Designing a Minibinder Against a DUF4254 Domain-Containing Protein

The surface this binder covers is a mixed one: a stretch of loop rich in greasy side chains, a helix that displays tryptophans beside a positive charge, and a second loop leading into another helix. It belongs to a DUF4254 domain-containing protein from Micromonosporaceae. The binder is a 64-residue minibinder. No laboratory measurement stands behind this account; structures and binding effects alike are computational predictions.

Target sequence: MPLRSVGDPPLIPNQQSGTPLPSSDLIISTFGGRPRVLPEVWTVPLHAASRLASHHREQWAAETISRDPAADDHVVAAAKRSIDRLNATRVALIGEIDSWVEQVIRPPGGAPLHTETIGSVVDRLAIAWVRWRRFSETAQLGPSEVDPSVALQQYTELTEAFDTLVLDIHEGRRRIPHWRTLKSYREPR

Starting binder sequence: MTEEEQVMIDALIDAMETVERARRLRRRYGDDDGDFGISDDALDRLYARADRAADAFLEYLRRK

Computed backbone of the complex, before any changes:
């Protein structure tokens, strides 16, 4: 039986025993940055996902300033310091998602290992969302060196891959690594 | 409006905005033949995503 028509994750999962992972659409619903009360079952991962999208919007702005040849040196230096702070926050947010996943998901032994943690995939999704929006805005103004169709492909493929991963985890066909082994090459945590 | 309704509406809005941005680019640059082309397959995938978001919201409303 083909998997395409069966097993697409619901946009709002059922309230059954065992905590389902949120779908890509649910995660993406938080990226716009509007404050709201989030569904209680996913408050931790959705709040962290929203902050990741905010982080990547801020990082895009700071990097734009840091490359602006017309900006004063002290403005550029402040933007670079902001980028450093943002990177530390990004790692912490990924860790919050991964800690939550470890508490609510116990994959069966023997299932094939997926190469990234859920928090890492959510981070990549937030990056892809920001890039798609920025590249599409630039291309609407006229031809540019950035190709919005590639950014759209990356964004679309990541949303579909995330939903497939979530389904596979829930059905016991894949497991994820513990985030500690992937976050640091110096000292695993 | 409930928390669940707001989340579903925001997901639908993102799906629809993505379709609209892609349609605008396709009108400006065409399909896969150009550098910035948006293929029929890409648009079909985006429409399917928007349809799923809309169906989820309509099903929620029917259950209320």
């Amino acid at each position: 039986m083909p998997l395409r028509s069966v097993g697409d994750p619901p946009l709002i999962p059922n309230q059954q025993s065992g905590t389902p992972l949120p779908s890509s659409d649910l995660i993406i619903s938080t990226f716009g940055g509007r404050p709201r009360v989030l569904p209680e079952v996913w408050t931790v991962p959705l709040h962290a996902a929203s902050r990741l999208a905010s982080h990547h919007r801020e990082q895009w702005a700071a990097e734009t300033i840091s490359r602006d040849p017309a900006a004063d040196d002290h403005v550029v230096a402040a933007a670079k310091r902001s980028i450093d702070r943002l990177n530390a926050t990004r790692v912490a947010l990924i860790g919050e998602i991964d800690s939550w996943v470890e508490q609510v998901i116990r994959p069966p032994g023997g299932a094939p290992l997926h190469t990234e943690t859920i928090g890492s995939v959510v981070d990549r999704l937030a990056i892809a969302w920001v890039r798609w929006r920025r590249f599409s805005e630039t291309a609407q103004l006229g031809p540019s060196e950035v190709d919005p169709s590639v950014a759209l492909q990356q964004y679309t493929e990541l949303t579909e891959a995330f939903d497939t991963l979530v389904l596979d985890i829930h059905e016991g066909r894949r497991r994820i690594p513990h985030w500690r082994t992937l976050k640091s090459y110096r000292e695993p945590r | 409006m409930t928390e669940e309704e707001q989340v579903m509406i925001d997901a639908l809005i993102d799906a629809m905005e993505t379709v609209e941005r892609a349609r605008r680019l396709r009108r400006r640059y065409g399909d896969d033949d150009g550098d910035f082309g948006i293929s029929d397959d890409a648009l079909d995938r985006l429409y399917a995503r928007a349809d799923r978001a809309a169906d989820a919201f309509l099903e929620y409303l029917r259950r209320k």

On the target, the greasy loop includes Val37, Leu38, Pro39 and Trp42, with Arg34 and Arg36 close by. The tryptophan helix carries Trp129, Trp132 and Arg133, and the second loop runs through Gly142 to Asp147 before the helix holding Leu152, Tyr155 and Glu160. The binder's helix 1 spans most of this surface. In the starting model its Asp10 pairs with the target's Arg36, its Asp14 hydrogen-bonds to Trp129 and Tyr155, and its Leu25 packs among Trp132, Ser136, Ala139, Gln140 and Pro148. The binder's connecting loop adds Phe36 and Ile38, and helix 2 adds Arg45, Leu46 and Arg49. Each variant below is compared with the incumbent, the best design so far, which at first is the starting binder.

1. The first mutation is R49S, on helix 2, and the model calls it strongly weakened relative to the incumbent. Arg49 forms a salt bridge with the target's Asp25 and a hydrogen bond to Tyr155. With serine there, the model no longer places the binder with confidence. Serine is short and uncharged, so it cannot replace the charge pairing, which probably contributes to the drop. The starting binder remains the incumbent.

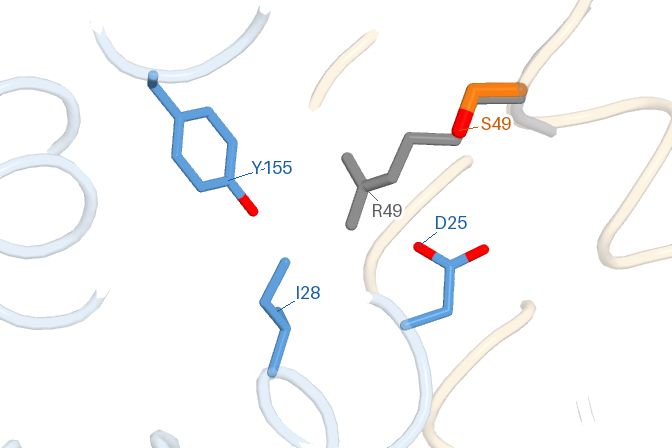
R49S, with the old side chain in gray, the new one in orange and the target's Asp25, Ile28 and Tyr155 in blue; the variant is laid onto the earlier design's pose. Here and below, any dashes link polar atoms that lie close in one sampled model; the discussion ignores those that don't recur across predictions.

2. The T18R variant, on helix 1, is predicted to lose a great deal of affinity for the target. Thr18 is a modest side chain resting against the target's Trp132. Arginine is much longer and carries a positive charge, and the model finds no reliable placement for the result. The added bulk is a likely cause. The incumbent is unchanged.

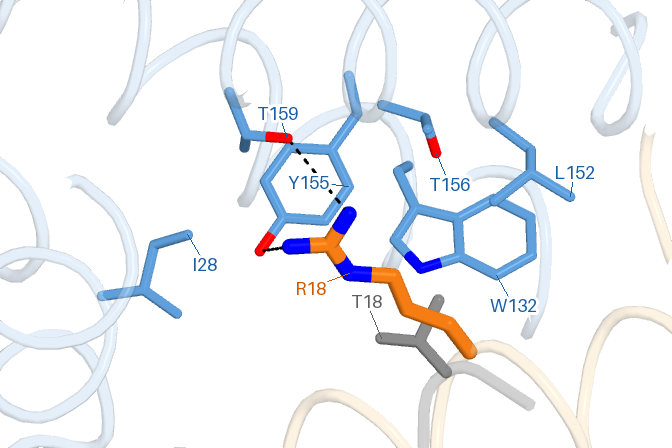
T18R, shown with the target's Ile28, Trp132, Leu152, Tyr155, Thr156 and Thr159.

3. Put R28K into the binder, and predicted affinity for the target falls steeply. Arg28 lies toward the far end of helix 1, where it makes only glancing contact with the target's residues 139 to 143. Lysine keeps the positive charge, yet the model loses its confident placement of the binder. Such light contacts do not explain so large a drop, and it is best left unexplained. The incumbent stays.

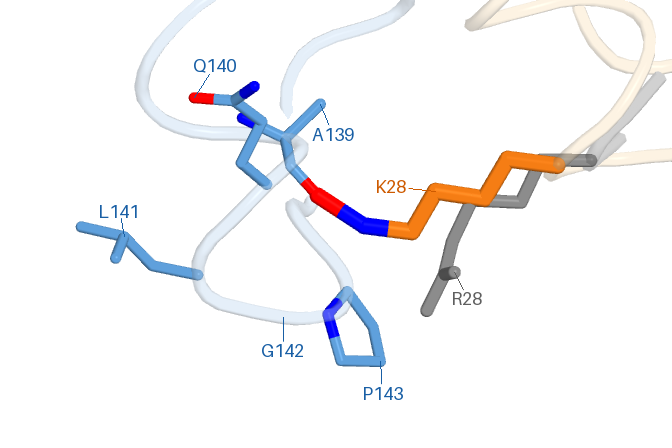
R28K, shown with the target's Ala139, Gln140, Leu141, Gly142 and Pro143.

4. At the same position, the R28Y variant's affinity probably sinks far below the incumbent's. Here the charge disappears and an aromatic ring takes its place, beside the same stretch from Ala139 to Pro143. Again no trustworthy placement emerges. Since Arg28 has only light contacts to lose, the contacts do not account for this result either. The starting binder is still the one to beat.

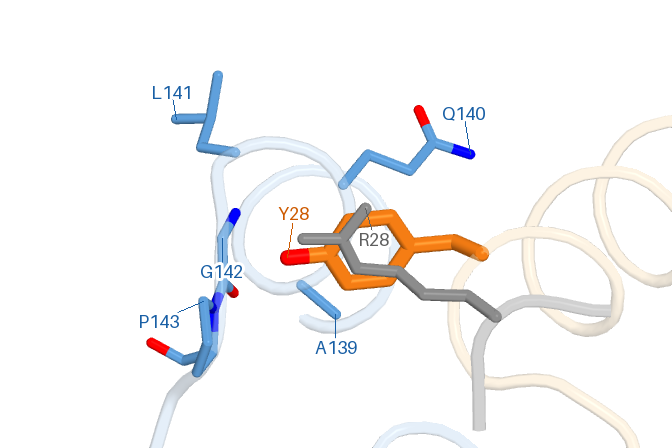
R28Y, shown with the target's Ala139, Gln140, Leu141, Gly142 and Pro143.

5. The model says R21A, in the middle of helix 1, strengthens the interface with the target. Arg21 packs on Trp132, hydrogen-bonds to Ser136 and pairs with Glu137, but it also sits near the like-charged Arg133. Alanine gives up the polar contacts and keeps the packing on Trp132, while its backbone hydrogen-bonds to Gln140. Elsewhere, the binder's Gln6 now packs on the target's Arg36. The gain suggests that a small, neutral side chain suits this spot better than a long, charged one. R21A is carried forward as the new incumbent.

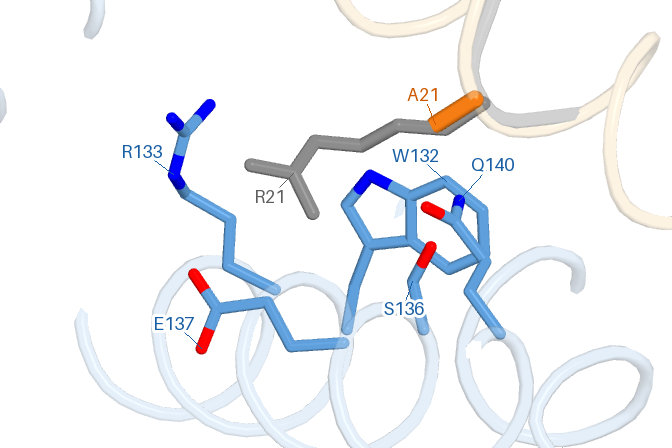
R21A, shown with the target's Trp132, Arg133, Ser136, Glu137 and Gln140.

6. The next mutation, A21E, revisits that position, and the binding call is weakened relative to the incumbent. Glutamate seems attractive on paper: it keeps the packing on Trp132 and the backbone hydrogen bond to Gln140, and it adds a salt bridge with the target's Arg133 and a hydrogen bond to Trp132. The prediction worsens all the same. The contact list alone does not show why, though the result fits the idea that this spot prefers something small and uncharged. Ala21 stays.

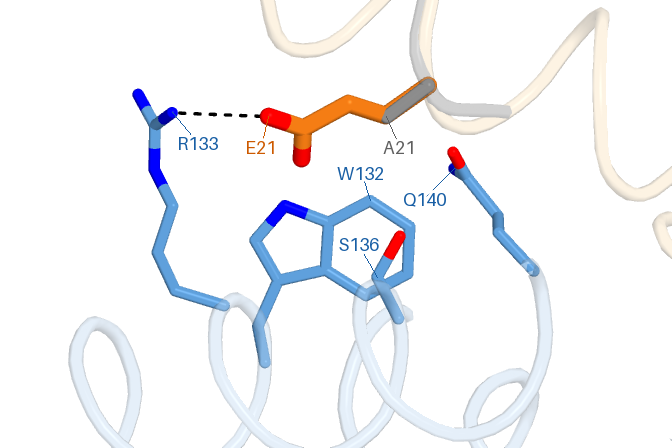
A21E, shown with the target's Trp132, Arg133, Ser136 and Gln140.

7. The L25Y variant is expected to lose much of its affinity for the target. Leu25, on helix 1, is in contact with Trp132, Ser136, Ala139, Gln140 and Pro148 all at once. Tyrosine is larger and brings a polar hydroxyl group, and the model cannot settle on a placement. The likeliest reason is that the extra size does not fit among so many neighbors. The incumbent keeps Leu25.

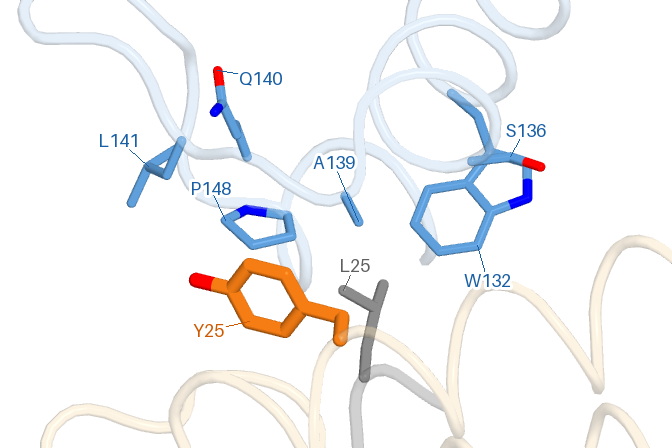
L25Y, shown with the target's Trp132, Ser136, Ala139, Gln140, Leu141 and Pro148.

8. When E3P goes into the binder, predicted affinity for the target rises. Residue 3 lies at the start of helix 1, against the target's Val37, Leu38 and Pro39. Proline touches the same three residues that glutamate did, and the neighboring Glu4 now packs on Pro39 as well. Removing a charge from a greasy patch plausibly helps. E3P joins R21A in the new incumbent.

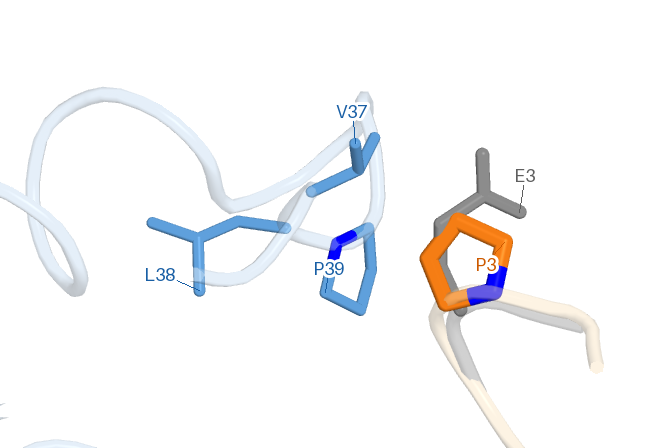
E3P, shown with the target's Val37, Leu38 and Pro39.

9. The E17D variant's affinity probably stays level with the incumbent's. Glu17, on helix 1, makes a salt bridge with the target's Arg133. Aspartate has the same charge on a shorter side chain, and it holds no steady contact with the target. That the prediction barely moves suggests this salt bridge contributes little here. With no gain, the mutation is not carried forward.

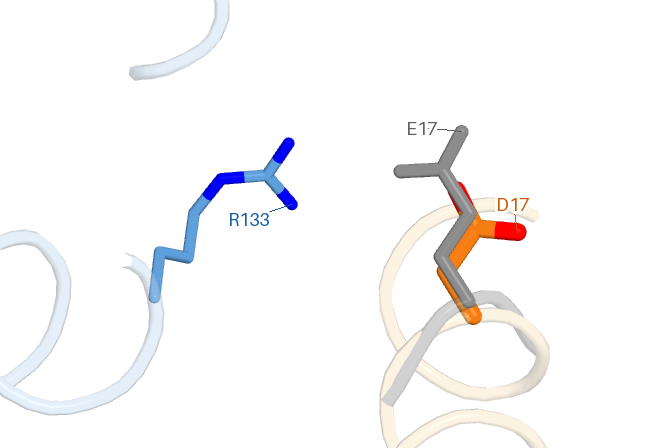
E17D, shown with the target's Arg133.

10. The model says A53R, on helix 2, weakens the interface with the target. Ala53 has no steady contact, whereas Arg53 packs on Asp25 and forms a salt bridge with it. At the same time, the binder's Arg49 loses its own salt bridge with Asp25, Glu4 leaves Pro39 and Arg45 no longer packs on Thr156. Two backbone hydrogen bonds appear, from Asp33 to Ser149 and from Phe36 to Asp147. Probably the new arginine competes with Arg49 for a single negative charge, so little is gained. Ala53 stays.

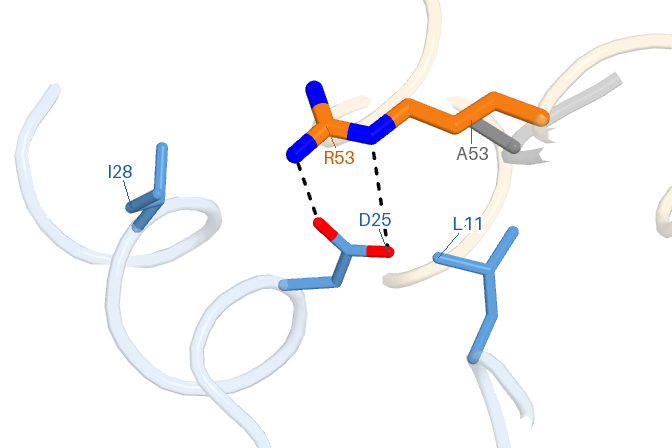
A53R, shown with the target's Leu11, Asp25 and Ile28.

11. Next comes T18Y, and the binding call is strongly weakened relative to the incumbent. Thr18 still packs on the target's Trp132. An aromatic ring might look like a natural partner for a tryptophan, but the model gives no dependable placement. Arginine failed to improve this position too, and what it shares with tyrosine is size, so limited room is a reasonable inference. Thr18 stays.

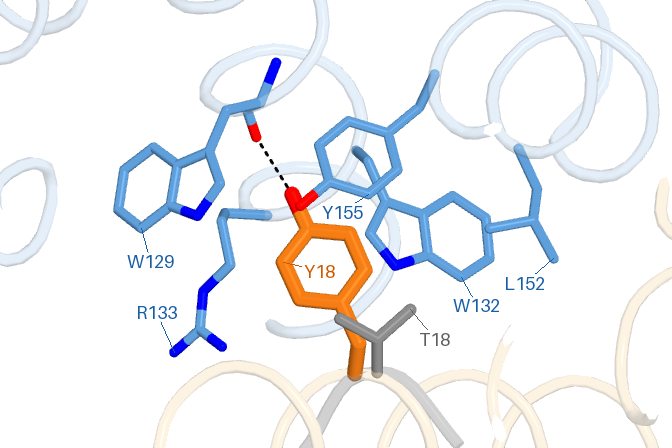
T18Y, shown with the target's Trp129, Trp132, Arg133, Leu152 and Tyr155.

12. The E4M variant is predicted to gain affinity for the target. Glu4, near the start of helix 1, packs on Pro39. Methionine keeps that contact and also reaches the target's Trp42. An uncharged, greasy side chain probably suits this greasy loop better than glutamate does. The incumbent now carries R21A, E3P and E4M.

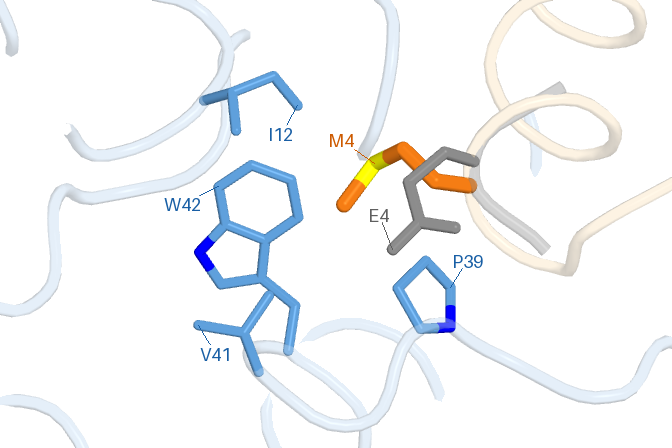
E4M, shown with the target's Ile12, Pro39, Val41 and Trp42.

13. Put R28K into this newer incumbent, and predicted affinity for the target holds. Arg28 only grazes residues 139 to 142, and Lys28 packs on Gln140. The same mutation looked far worse in the starting binder, but the background now differs at three positions. The contacts do not reveal which difference matters, or whether the earlier drop was simply an unreliable prediction. Arg28 is retained.

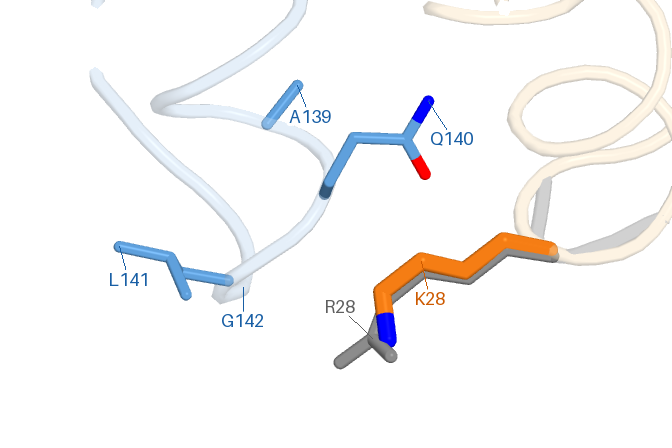
R28K in the newer background, shown with the target's Ala139, Gln140, Leu141 and Gly142.

14. The L25I variant's affinity probably stays level with the incumbent's. Isoleucine keeps the packing on Trp132, Ser136 and Pro148 but gives up Ala139 and Gln140, while the backbone of the binder's Asp33 gains a hydrogen bond to Ser149. Leucine and isoleucine are alike in size and greasiness, which probably explains the small effect. Leu25 is kept.

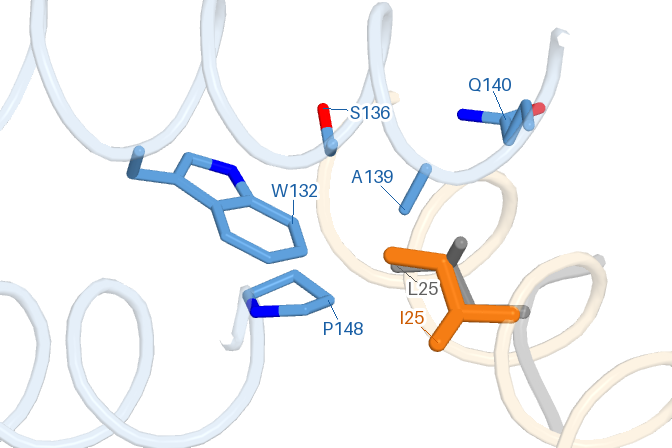
L25I, shown with the target's Trp132, Ser136, Ala139, Gln140 and Pro148.

15. The model says L46R, on helix 2, greatly weakens the interface with the target. Leu46 packs on the target's Leu152. Arginine still packs there and hydrogen-bonds to that residue's backbone, but contacts shift elsewhere: the binder's Leu25 leaves Trp132 and Ala139 for Ser149, Arg24 leaves Gln140, and Thr18 picks up Leu152 and Tyr155. A charged side chain is probably a poor substitute for a greasy one against Leu152. Leu46 stays.

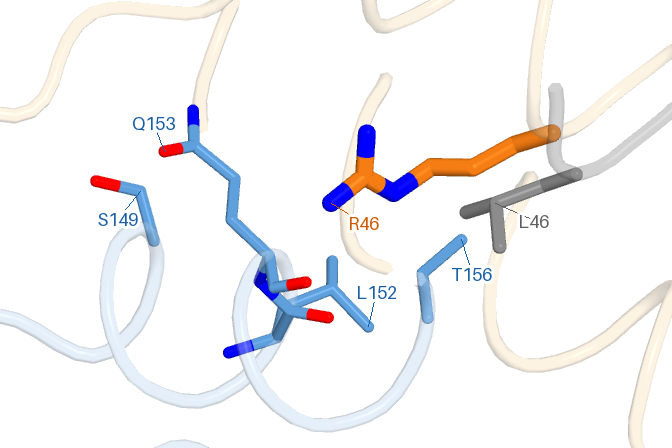
L46R, shown with the target's Ser149, Leu152, Gln153 and Thr156.

The best design overall is therefore the starting binder with E3P, E4M and R21A, and it is predicted to bind far better than the starting binder.

Final binder sequence: MTPMEQVMIDALIDAMETVEAARRLRRRYGDDDGDFGISDDALDRLYARADRAADAFLEYLRRK

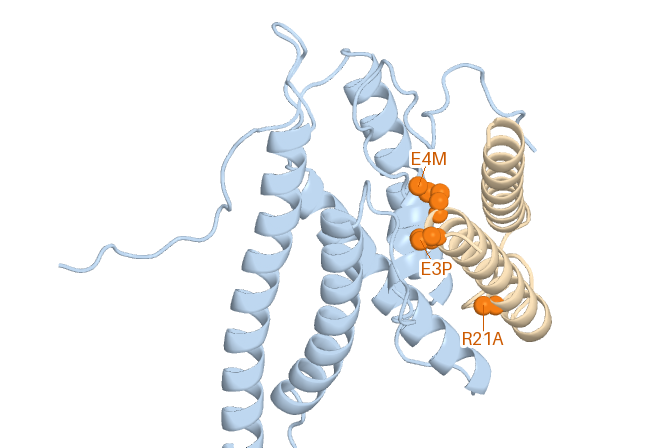
The whole final complex, with the target in pale blue, the binder in pale orange and the side chains that differ from the start as orange spheres.

What does this target want from a binder? Against the greasy loop around Val37, Pro39 and Trp42, the predictions favor uncharged side chains at positions 3 and 4, where proline and methionine each replace a glutamate. Beside Trp132, they favor something small: alanine at 21 over arginine or glutamate, and threonine at 18 over arginine or tyrosine. Position 25 wants a mid-sized greasy side chain, with leucine and isoleucine about equal and tyrosine much worse. Leu46 seems to do a similar job against Leu152, though only arginine was tried in its place.

Charge appears useful where it has a clear partner, as Arg49 has in Asp25, although serine is the only replacement tested. Adding a second arginine nearby, at position 53, is not favored. A new salt bridge is no guarantee of a gain, as A21E shows, and losing one can cost little, as E17D shows. Position 28 remains unsettled, because lysine gave different answers in two backgrounds. Asp10, Asp14, Tyr29, Phe36 and Ile38 also touch the target in the final model, but none was varied, so their importance is still an open question.